The target is the bacterial large ribosomal subunit protein uL22.

Target sequence: MKAFLKNYRQSPRKVRLVADLIKGNRVAQAFTQLKALPRRASGPIEQLLASAVANAKNSGISPENLYVENVTVNKGIVMKRSMPRARGSASRINKRTSHIMLTLIEKTVEKKAKKVSKTDKVEKKEKVVKKSKVTKKPEVKAEN

Starting binder sequence: NAARVLARAERRIQILRNIRNWLVRLRRERAAAGGDDDDDDDIDDFIEEIERRASYTAIRGREIAEKIIAAANQ

Co-folded model of the target and the binder:
Amino acid sequence: MKAFLKNYRQSPRKVRLVADLIKGNRVAQAFTQLKALPRRASGPIEQLLASAVANAKNSGISPENLYVENVTVNKGIVMKRSMPRARGSASRINKRTSHIMLTLIEKTVEKKAKKVSKTDKVEKKEKVVKKSKVTKKPEVKAEN
Amino acid sequence: NAARVLARAERRIQILRNIRNWLVRLRRERAAAGGDDDDDDDIDDFIEEIERRASYTAIRGREIAEKIIAAANQ
């Protein structure tokens, strides 16, 4: 269950922040986060997530059981440009791109009894962060 | 309805705050591990963008709610 985007016009460093945020999260939570974010990379990553979910649906897998297994960001092509400078000479700039691969995993989730995700998050979820997956974000139930 | 608009805005703001808190922890962890200064600048920029988006969401939700209330009170 994968989706792939080549040569997206953002440096891998910036794209990795968004990728690290959603890694390990439930698909529904990842969509909610991506829709809220003010970053350019959020849109393309959201589209990748939607494509991977569509691939999983074609295989008969319920999106409710899907988690973001990994989001890999690799260096893409670098476009070399010359930019005029105030001194009349040109300087070189590098316009970096990224290759993004998003992979889903199906998990059989045991529902926590009655622990409805109360999304008024306080930092009390530090223990979840210690799981070292940057998925310390508890599941945020979409309103409605 | 105005109450629904405000509740949606508050939910979105809470999502943004949770992400902001995650970024603050990430910055702290990378600094402790000897992270690159460029990484810290990118994280700080992200935090500022999130804070701006949360502020806009609050203002926009209040404006819409006020218009709904005004229309109901004419």
């Amino acid at each position: 269950m994968k989706a792939f985007l080549k040569n997206y016009r953002q440096s891998p460093r910036k794209v990795r922040l968004v990728a690290d945020l959603i890694k390990g999260n439930r698909v529904a939570q990842a969509f909610t986060q991506l829709k809220a974010l003010p970053r350019r990379a959020s849109g393309p990553i959201e589209q990748l997530l939607a494509s991977a979910v569509a691939n999983a649906k074609n295989s008969g897998i319920s999106p409710e059981n899907l988690y973001v297994e990994n989001v890999t960001v690799n260096k893409g092509i670098v476009m070399k440009r010359s930019m005029p400078r105030a001194r009349g000479s040109a300087s070189r700039i590098n316009k970096r791109t990224s290759h993004i691969m998003l992979t889903l995993i199906e998990k059989t989730v045991e529902k926590k009894a009655k622990k409805v995700s109360k999304t008024d998050k306080v930092e009390k979820k530090e223990k979840v962060v210690k799981k070292s997956k940057v998925t310390k974000k508890p599941e945020v139930k979409a309103e409605n | 309805n105005a109450a629904r608009v405000l509740a949606r805005a508050e939910r979105r703001i809470q999502i943004l705050r949770n992400i902001r808190n995650w970024l603050v922890r990430l910055r702290r962890e990378r600094a402790a591990a000897g992270g690159d200064d460029d990484d810290d600048d990118d994280i700080d920029d992200f935090i500022e963008e999130i804070e701006r988006r949360a502020s806009y969401t609050a203002i926009r939700g209040r404006e819409i709610a006020e218009k709904i209330i005004a229309a109901a009170n004419q």

All the structures and binding outcomes that follow are computed predictions, and none comes from an assay.

## Mutant 1: positions 7, 22 and 43

We begin with A7Y/W22F/I43L, which is predicted to weaken binding severely. In the starting binder, Trp22 on the first helix rests against the target's Asp20 and Leu21, Ile43 on the second helix meets the target's Leu17, and Ala7 has no regular partner. The mutant cannot be placed on the target with confidence, so we cannot tell which replacement does the harm. The starting design remains the running best.

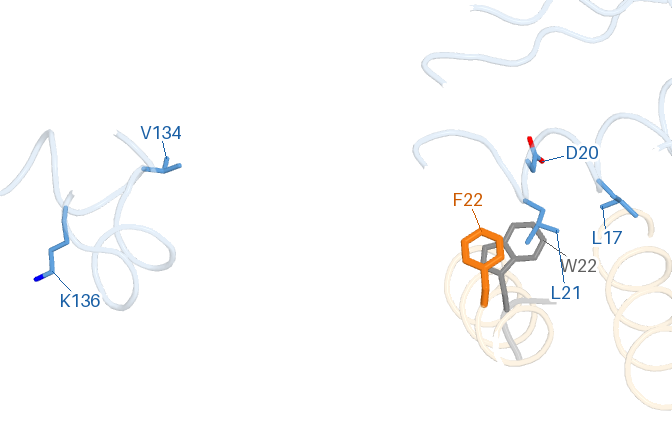
W22F, with the old side chain in gray, the new one in orange, and target residues including Leu17, Asp20 and Leu21 in blue. These views use one predicted model apiece and draw its polar contacts as dashes; the description keeps to bonds found in a majority of the models.

## Mutant 2: positions 18, 25 and 49

N18L/R25V/E49L brings a large predicted loss and is dropped. Asn18 and Arg25, on the binder's first helix, have no lasting contact with the target. Glu49, on the second, lies against the target's Pro38 and forms a salt bridge with Arg39. Leucine cannot make that bridge, which makes it a suspect, but we have three replacements and no reliable pose to examine.

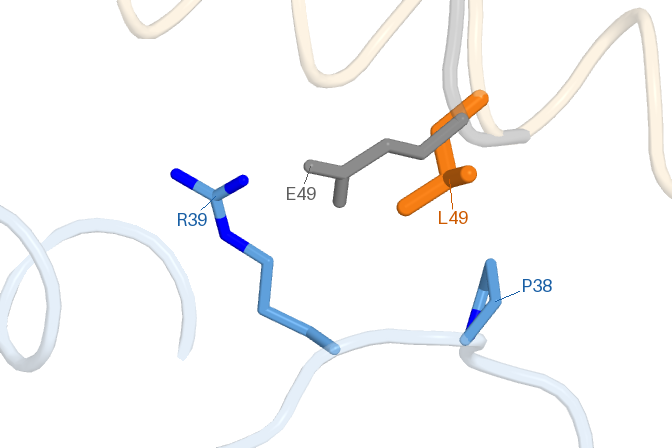
E49L beside the target's Pro38 and Arg39.

## Mutant 3: position 19

I19Q on its own is predicted to be very damaging. Ile19, on the binder's first helix, nestles among the target's Leu21, Gln33 and Leu37. With glutamine there, no convincing complex emerges. Presumably this version of the binder depends on greasy contact with the two leucines, and a polar amide is a poor substitute. We keep the starting design.

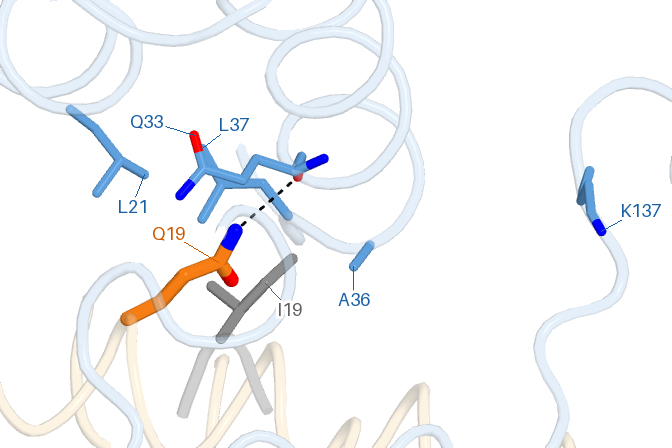
I19Q with the target's Leu21, Gln33, Ala36 and Leu37.

## Mutant 4: positions 19, 46 and 53

I19Q/F46M/R53H is predicted to strengthen binding, and it becomes the running best. The binder settles into a shifted pose. Gln19 still touches the target's Leu21 and Leu37, and now makes a hydrogen bond to the backbone of Gln33. On the binder's second helix, Met46 keeps the phenylalanine's contacts with Leu17, Leu37 and Arg39, but lets go of Val18. His53 stays on the target's Pro38, without the arginine's hydrogen bond to the Ala36 backbone. Elsewhere, the binder's Ile15 reaches Ala36 and its Asp42 pairs with Arg13.

Notice that the glutamine that fared badly alone is now part of a predicted gain. Perhaps the flexible methionine or the shorter histidine lets the helices sit where the amide can find a partner, but we cannot divide up the credit.

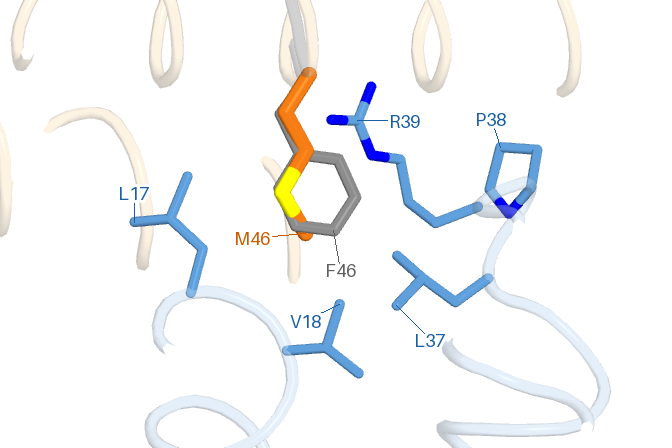
F46M among the target's Leu17, Val18, Leu37, Pro38 and Arg39.

## Mutant 5: position 19

For Q19E, the predicted effect is strongly negative, and the running best stands. Glutamate has nearly the shape of glutamine, but its charged tip cannot donate a hydrogen bond to a backbone carbonyl. It would probably lose the link to the target's Gln33 while bringing a charge up against Leu21 and Leu37. That is an inference, since the mutant has no trustworthy pose.

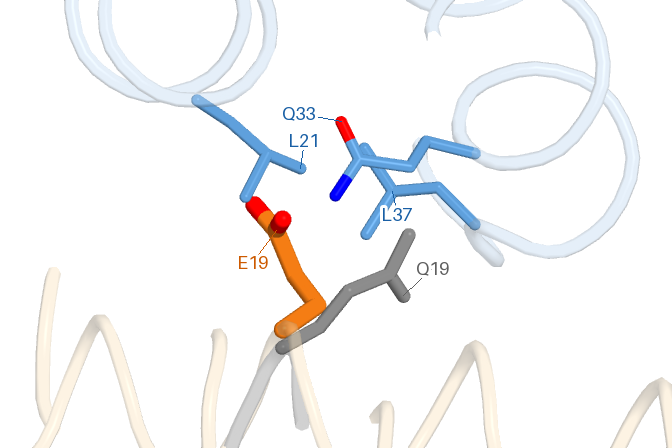
Q19E superimposed on the earlier pose, near the target's Leu21, Gln33 and Leu37.

## Mutant 6: position 49

E49L, this time alone, is predicted to destabilize the complex greatly and is set aside. The binder's Glu49 contacts Pro38 and pairs with Arg39 in a target loop, whereas the leucine mutant finds no clear placement. Leucine could offer the proline a nonpolar surface, so the likely problem is the missing negative charge opposite the arginine.

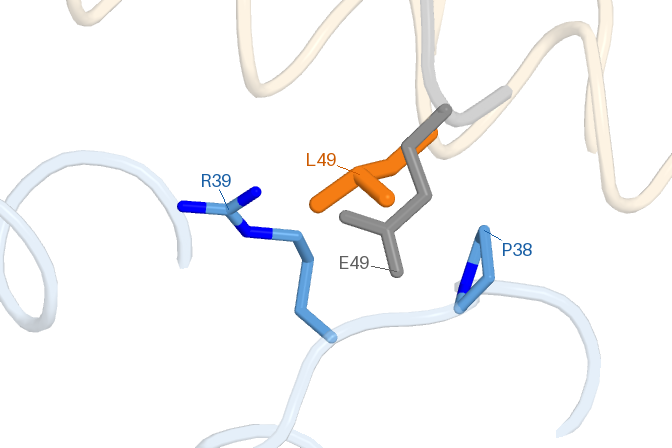
E49L overlaid on the earlier pose, next to the target's Pro38 and Arg39.

## Mutant 7: position 42

D42E yields a predicted gain and takes over as the running best. Asp42, on the binder's second helix, forms a salt bridge with the target's Arg13. Glutamate carries the same charge one carbon farther out. In an adjusted pose, it lies along Arg13, Lys14 and Leu17 and bridges to Arg39 instead, while Asp36 in the binder's loop pairs with Arg13. The extra reach seems to let this residue span from the target's helix to its loop.

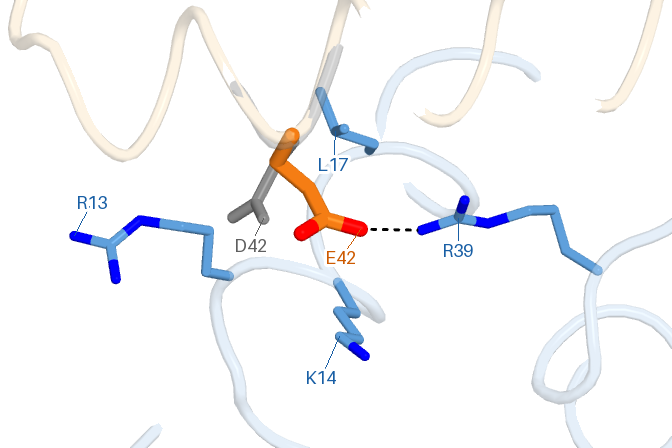
D42E with the target's Arg13, Lys14, Leu17 and Arg39, the old binder superimposed on the new pose.

## Mutant 8: position 26

L26K is predicted to be tolerated, with essentially no change in binding. Leu26, on the binder's first helix, only grazes the target's Leu17. Lysine leans on that residue and adds a salt bridge to Asp20, and the binder's Arg12 picks up contact with Ala36. Why no benefit? An exposed ion pair may barely repay the cost of shedding water and ordering a flexible side chain. We keep leucine.

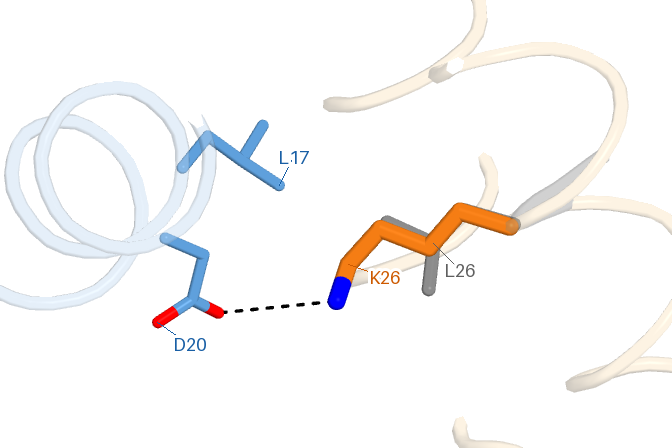
L26K near the target's Leu17 and Asp20.

## Mutant 9: position 7

With A7H, the predicted effect is neutral. Neither alanine nor histidine at this early position in the binder's first helix holds a contact with the target, which fits the result. The binder's Arg12 again meets the target's Ala36, to no evident advantage. The running best is unchanged.

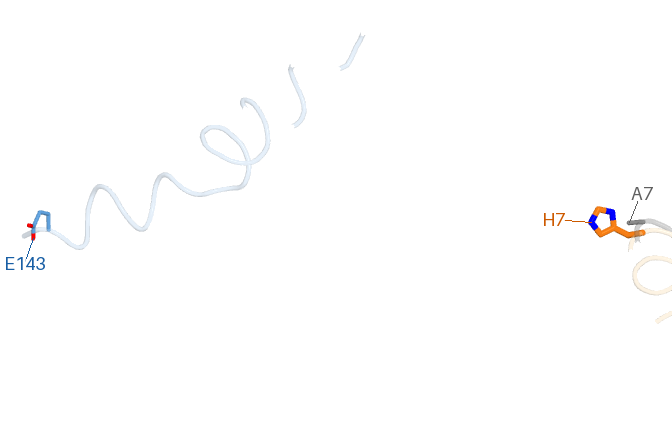
A7H with the target's Glu143.

## Mutant 10: position 22

W22F leaves predicted binding about where it was. Phenylalanine covers the target's Asp20 and Leu21 as tryptophan does, so a smaller aromatic ring appears sufficient. This hints that the trouble in the first mutant comes from its other replacements or from the combination, although the surrounding binder now differs. Trp22 stays.

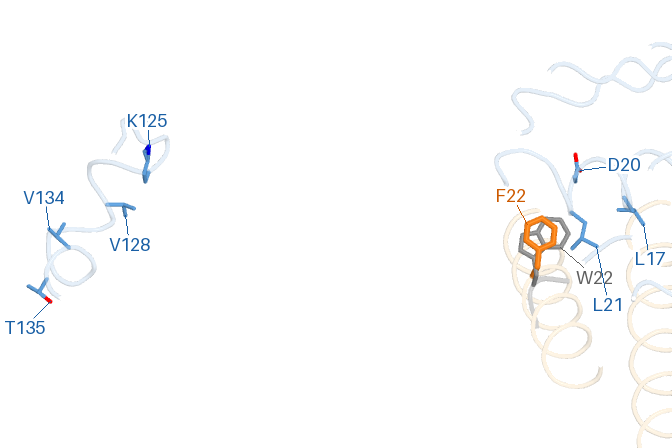
W22F with target residues including Leu17, Asp20 and Leu21.

## Mutant 11: position 49

E49R is predicted to weaken binding sharply and is not kept. The glutamate contacts the target's Pro38 and pairs with Arg39. Arginine would set one positive charge against another, and no dependable pose is found. Together with the leucine result, this suggests that the site needs an acid, and that a long or polar side chain is not enough.

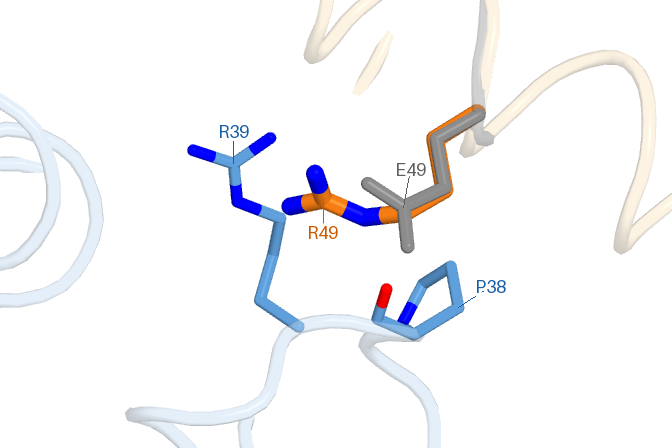
E49R placed on the earlier pose, beside the target's Pro38 and Arg39.

## Mutant 12: positions 15, 29 and 39

I15V/E29R/D39E produces a heavy predicted loss, and we discard it. On the binder's first helix, Ile15 touches the target's Thr32 and Ala36, while the shorter valine holds neither. On the second, Asp39 lies against the target's Arg13 and forms a salt bridge with it, while glutamate has no steady partner. Position 29 makes no regular contact either way.

The pose moves, and the binder's Glu42 also slips off Arg13. Both helices lose contacts, so no single replacement can be blamed, but replacements that look conservative can clearly accompany a major rearrangement.

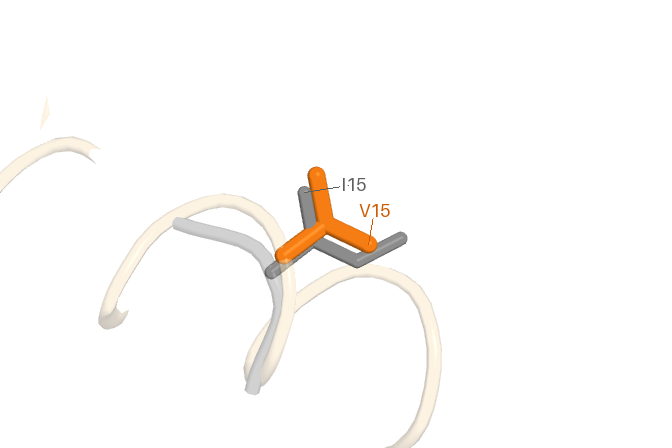
I15V, with the old binder overlaid on the new pose and no target residue close enough to be drawn.

## Mutant 13: position 40

D40L is predicted to stabilize the complex, giving us a new running best. Neither residue at this spot on the binder's second helix makes steady contact with the target. Elsewhere, the binder's Arg30 gains a salt bridge to the target's Asp20, and its Asp38 loses its packing against Arg13.

The contacts do not readily explain the gain. Leucine favors a helix more than aspartate does, and it removes a charge from a very acidic stretch, so it may steady the binder itself.

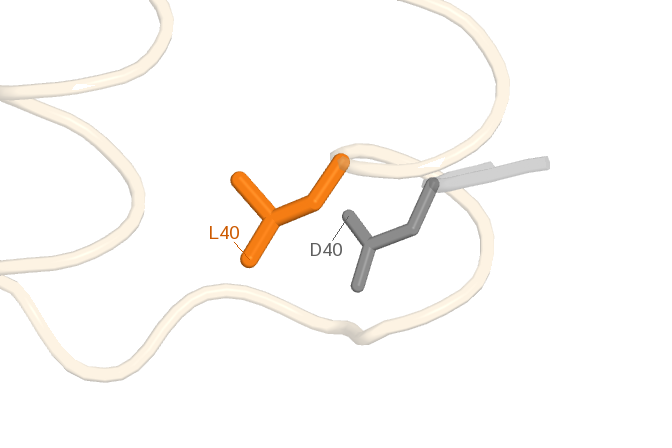
D40L, with no target residue near enough to be shown.

## Mutant 14: position 22

W22Q is predicted to weaken binding, so tryptophan is retained. Glutamine keeps the contact with the target's Leu21 and adds a hydrogen bond to Gln33, but no longer covers Asp20. The binder's Leu23 also gains contact with Leu21, and its Glu49 with Pro38, yet these do not compensate. Since phenylalanine is tolerated here, a broad aromatic face probably matters more than an added hydrogen bond.

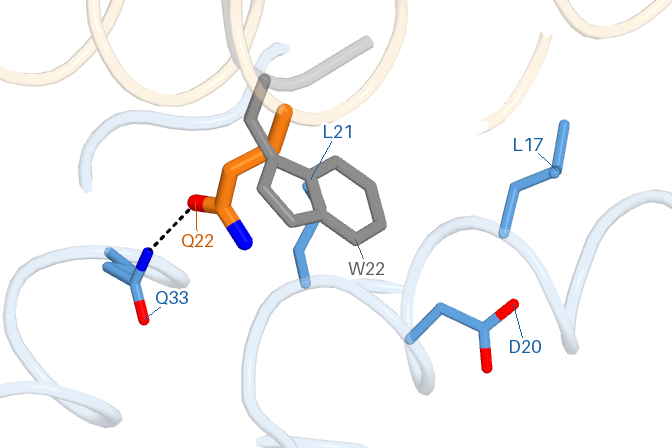
W22Q with the target's Leu17, Asp20, Leu21 and Gln33.

## Mutant 15: positions 30, 38 and 49

The predicted effect of R30F/D38Q/E49D is severely negative, and the running best holds. The binder's Arg30 pairs with the target's Asp20, its Asp38 just brushes Arg13, and its Glu49 pairs with Arg39. Phenylalanine cannot form the first bridge, and aspartate, though still acidic, may be too short for the one to Arg39. With no credible pose, we cannot separate these possibilities.

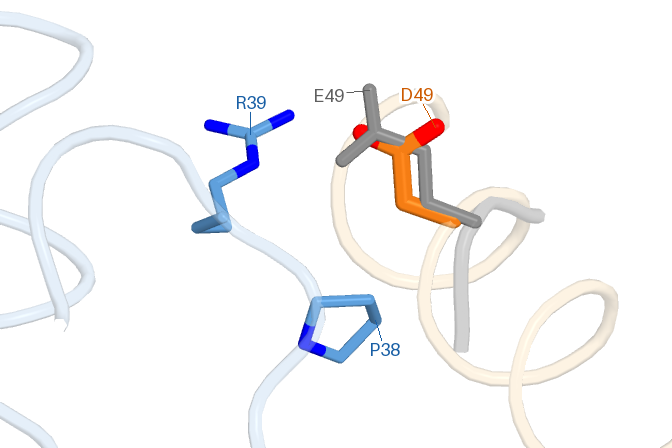
E49D superimposed on the earlier pose, near the target's Pro38 and Arg39.

## Mutant 16: positions 12, 19 and 26

R12K/Q19E/L26F is predicted to be highly damaging and is not carried forward. All three replacements lie on the binder's first helix. Lys12 loses the arginine's faint contact with the target's Lys35 and Ala36. Glu19 sits against Gln33 and Ala36, giving up Leu21 and the backbone hydrogen bond. Phe26 spreads over Leu17, Asp20 and Leu21.

As the pose shifts, the binder's Leu23 and Arg30 gain packing contacts, but its Ile15 and Leu16 leave Ala36 and its Trp22 leaves Asp20. Glu19 is the natural suspect, given its result alone, though the other replacements may contribute.

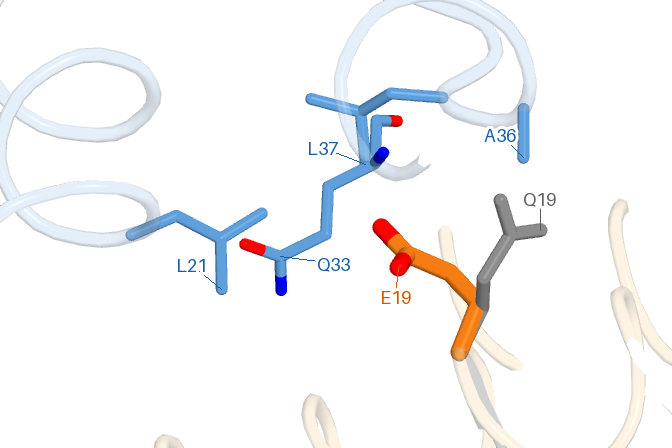
Q19E with the target's Leu21, Gln33, Ala36 and Leu37, the old binder laid over the new pose.

## Mutant 17: positions 12, 15 and 42

R12I/I15Y/E42D is predicted to destabilize the complex badly, and we leave it behind. In the running best, Glu42 lies along the target's Arg13, Lys14 and Leu17, with salt bridges to Lys14 and Arg39. Aspartate undoes the earlier gain in reach. Tyrosine may also be too bulky where Ile15 meets the target's Thr32 and Ala36, while the binder's Arg12 has little contact to lose. No pose is reliable enough to check these ideas.

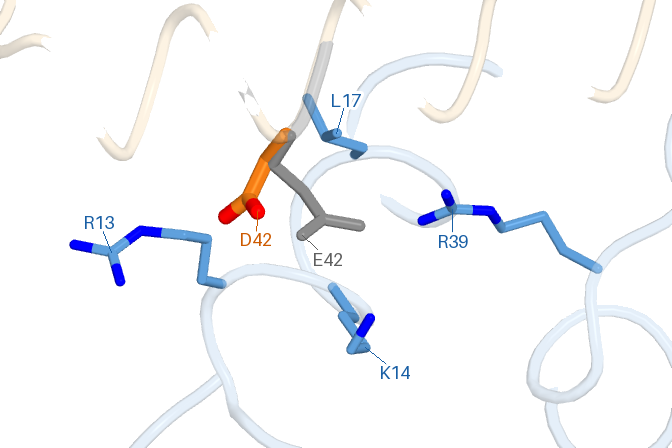
E42D overlaid on the earlier pose, with the target's Arg13, Lys14, Leu17 and Arg39.

## Mutant 18: positions 19, 43 and 50

Q19W/I43F/I50Y gives a large predicted loss and is rejected. The binder's Gln19 contacts the target's Leu21 and the Gln33 backbone, Ile43 rests on Leu17, and Ile50 meets Leu37 and Pro38. Each becomes a bulky aromatic, and the binder no longer takes up a well-defined position. Crowding is a plausible cause, though we cannot assign it to one site.

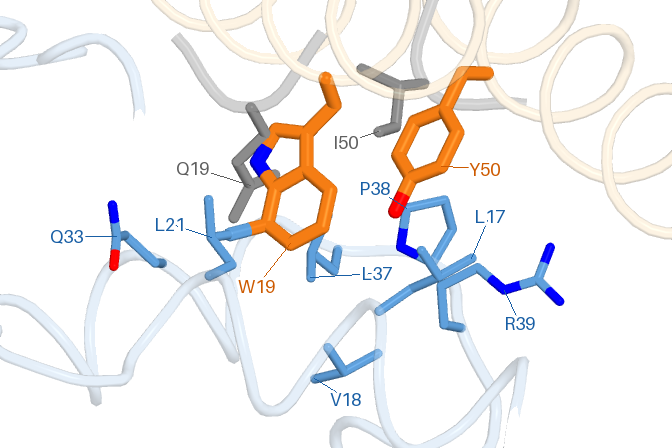
Q19W and I50Y with target residues including Leu21, Gln33, Leu37 and Pro38.

## The overall best design

The overall best is mutant 13, which carries I19Q/D40L/D42E/F46M/R53H relative to the start. It is predicted to bind far better than the starting design, and its interface is modelled with confidence.

Final binder sequence: NAARVLARAERRIQILRNQRNWLVRLRRERAAAGGDDDDLDEIDDMIEEIERHASYTAIRGREIAEKIIAAANQ

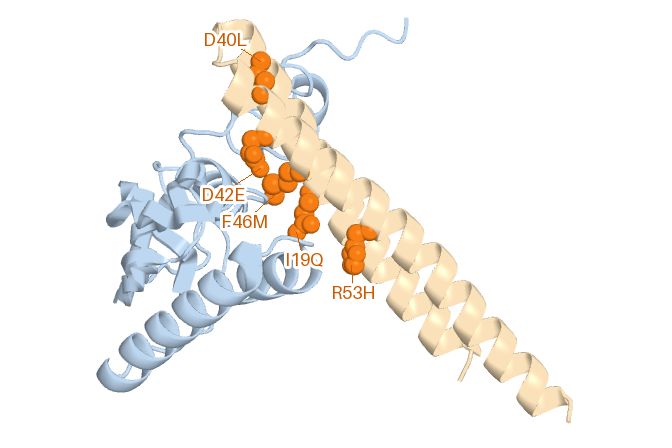
The whole final complex, with the target in pale blue, the binder in pale orange, and side chains that differ from the start as orange spheres.

So what does this target want? The predictions favor moderately sized nonpolar side chains over its Leu17, Leu37 and Pro38, supplied by the binder's Ile43, Met46 and Ile50, with His53 also on the proline. The binder's Ile15 and Leu16 cover the target's Ala36, and position 22 does best with an aromatic ring against Asp20 and Leu21. Glutamine at binder position 19 can bond to the target's Gln33 backbone, but it is favored only in designs that also carry Met46 and His53.

Around this packing, the predictions favor matched charges with enough reach. The binder's Glu42 pairs with the target's Lys14 and Arg39, Glu49 with Arg39, Asp36 and Asp39 with Arg13, and Arg30 with Asp20. Leucine is preferred to aspartate at binder position 40, apparently for indirect reasons.

The things to avoid, by these predictions, are leucine or arginine at binder position 49, glutamate at 19, glutamine at 22, and loading the packed surface with several large aromatics at once. An added salt bridge or hydrogen bond does not by itself guarantee a predicted gain, so judge each replacement in the company of its neighbors.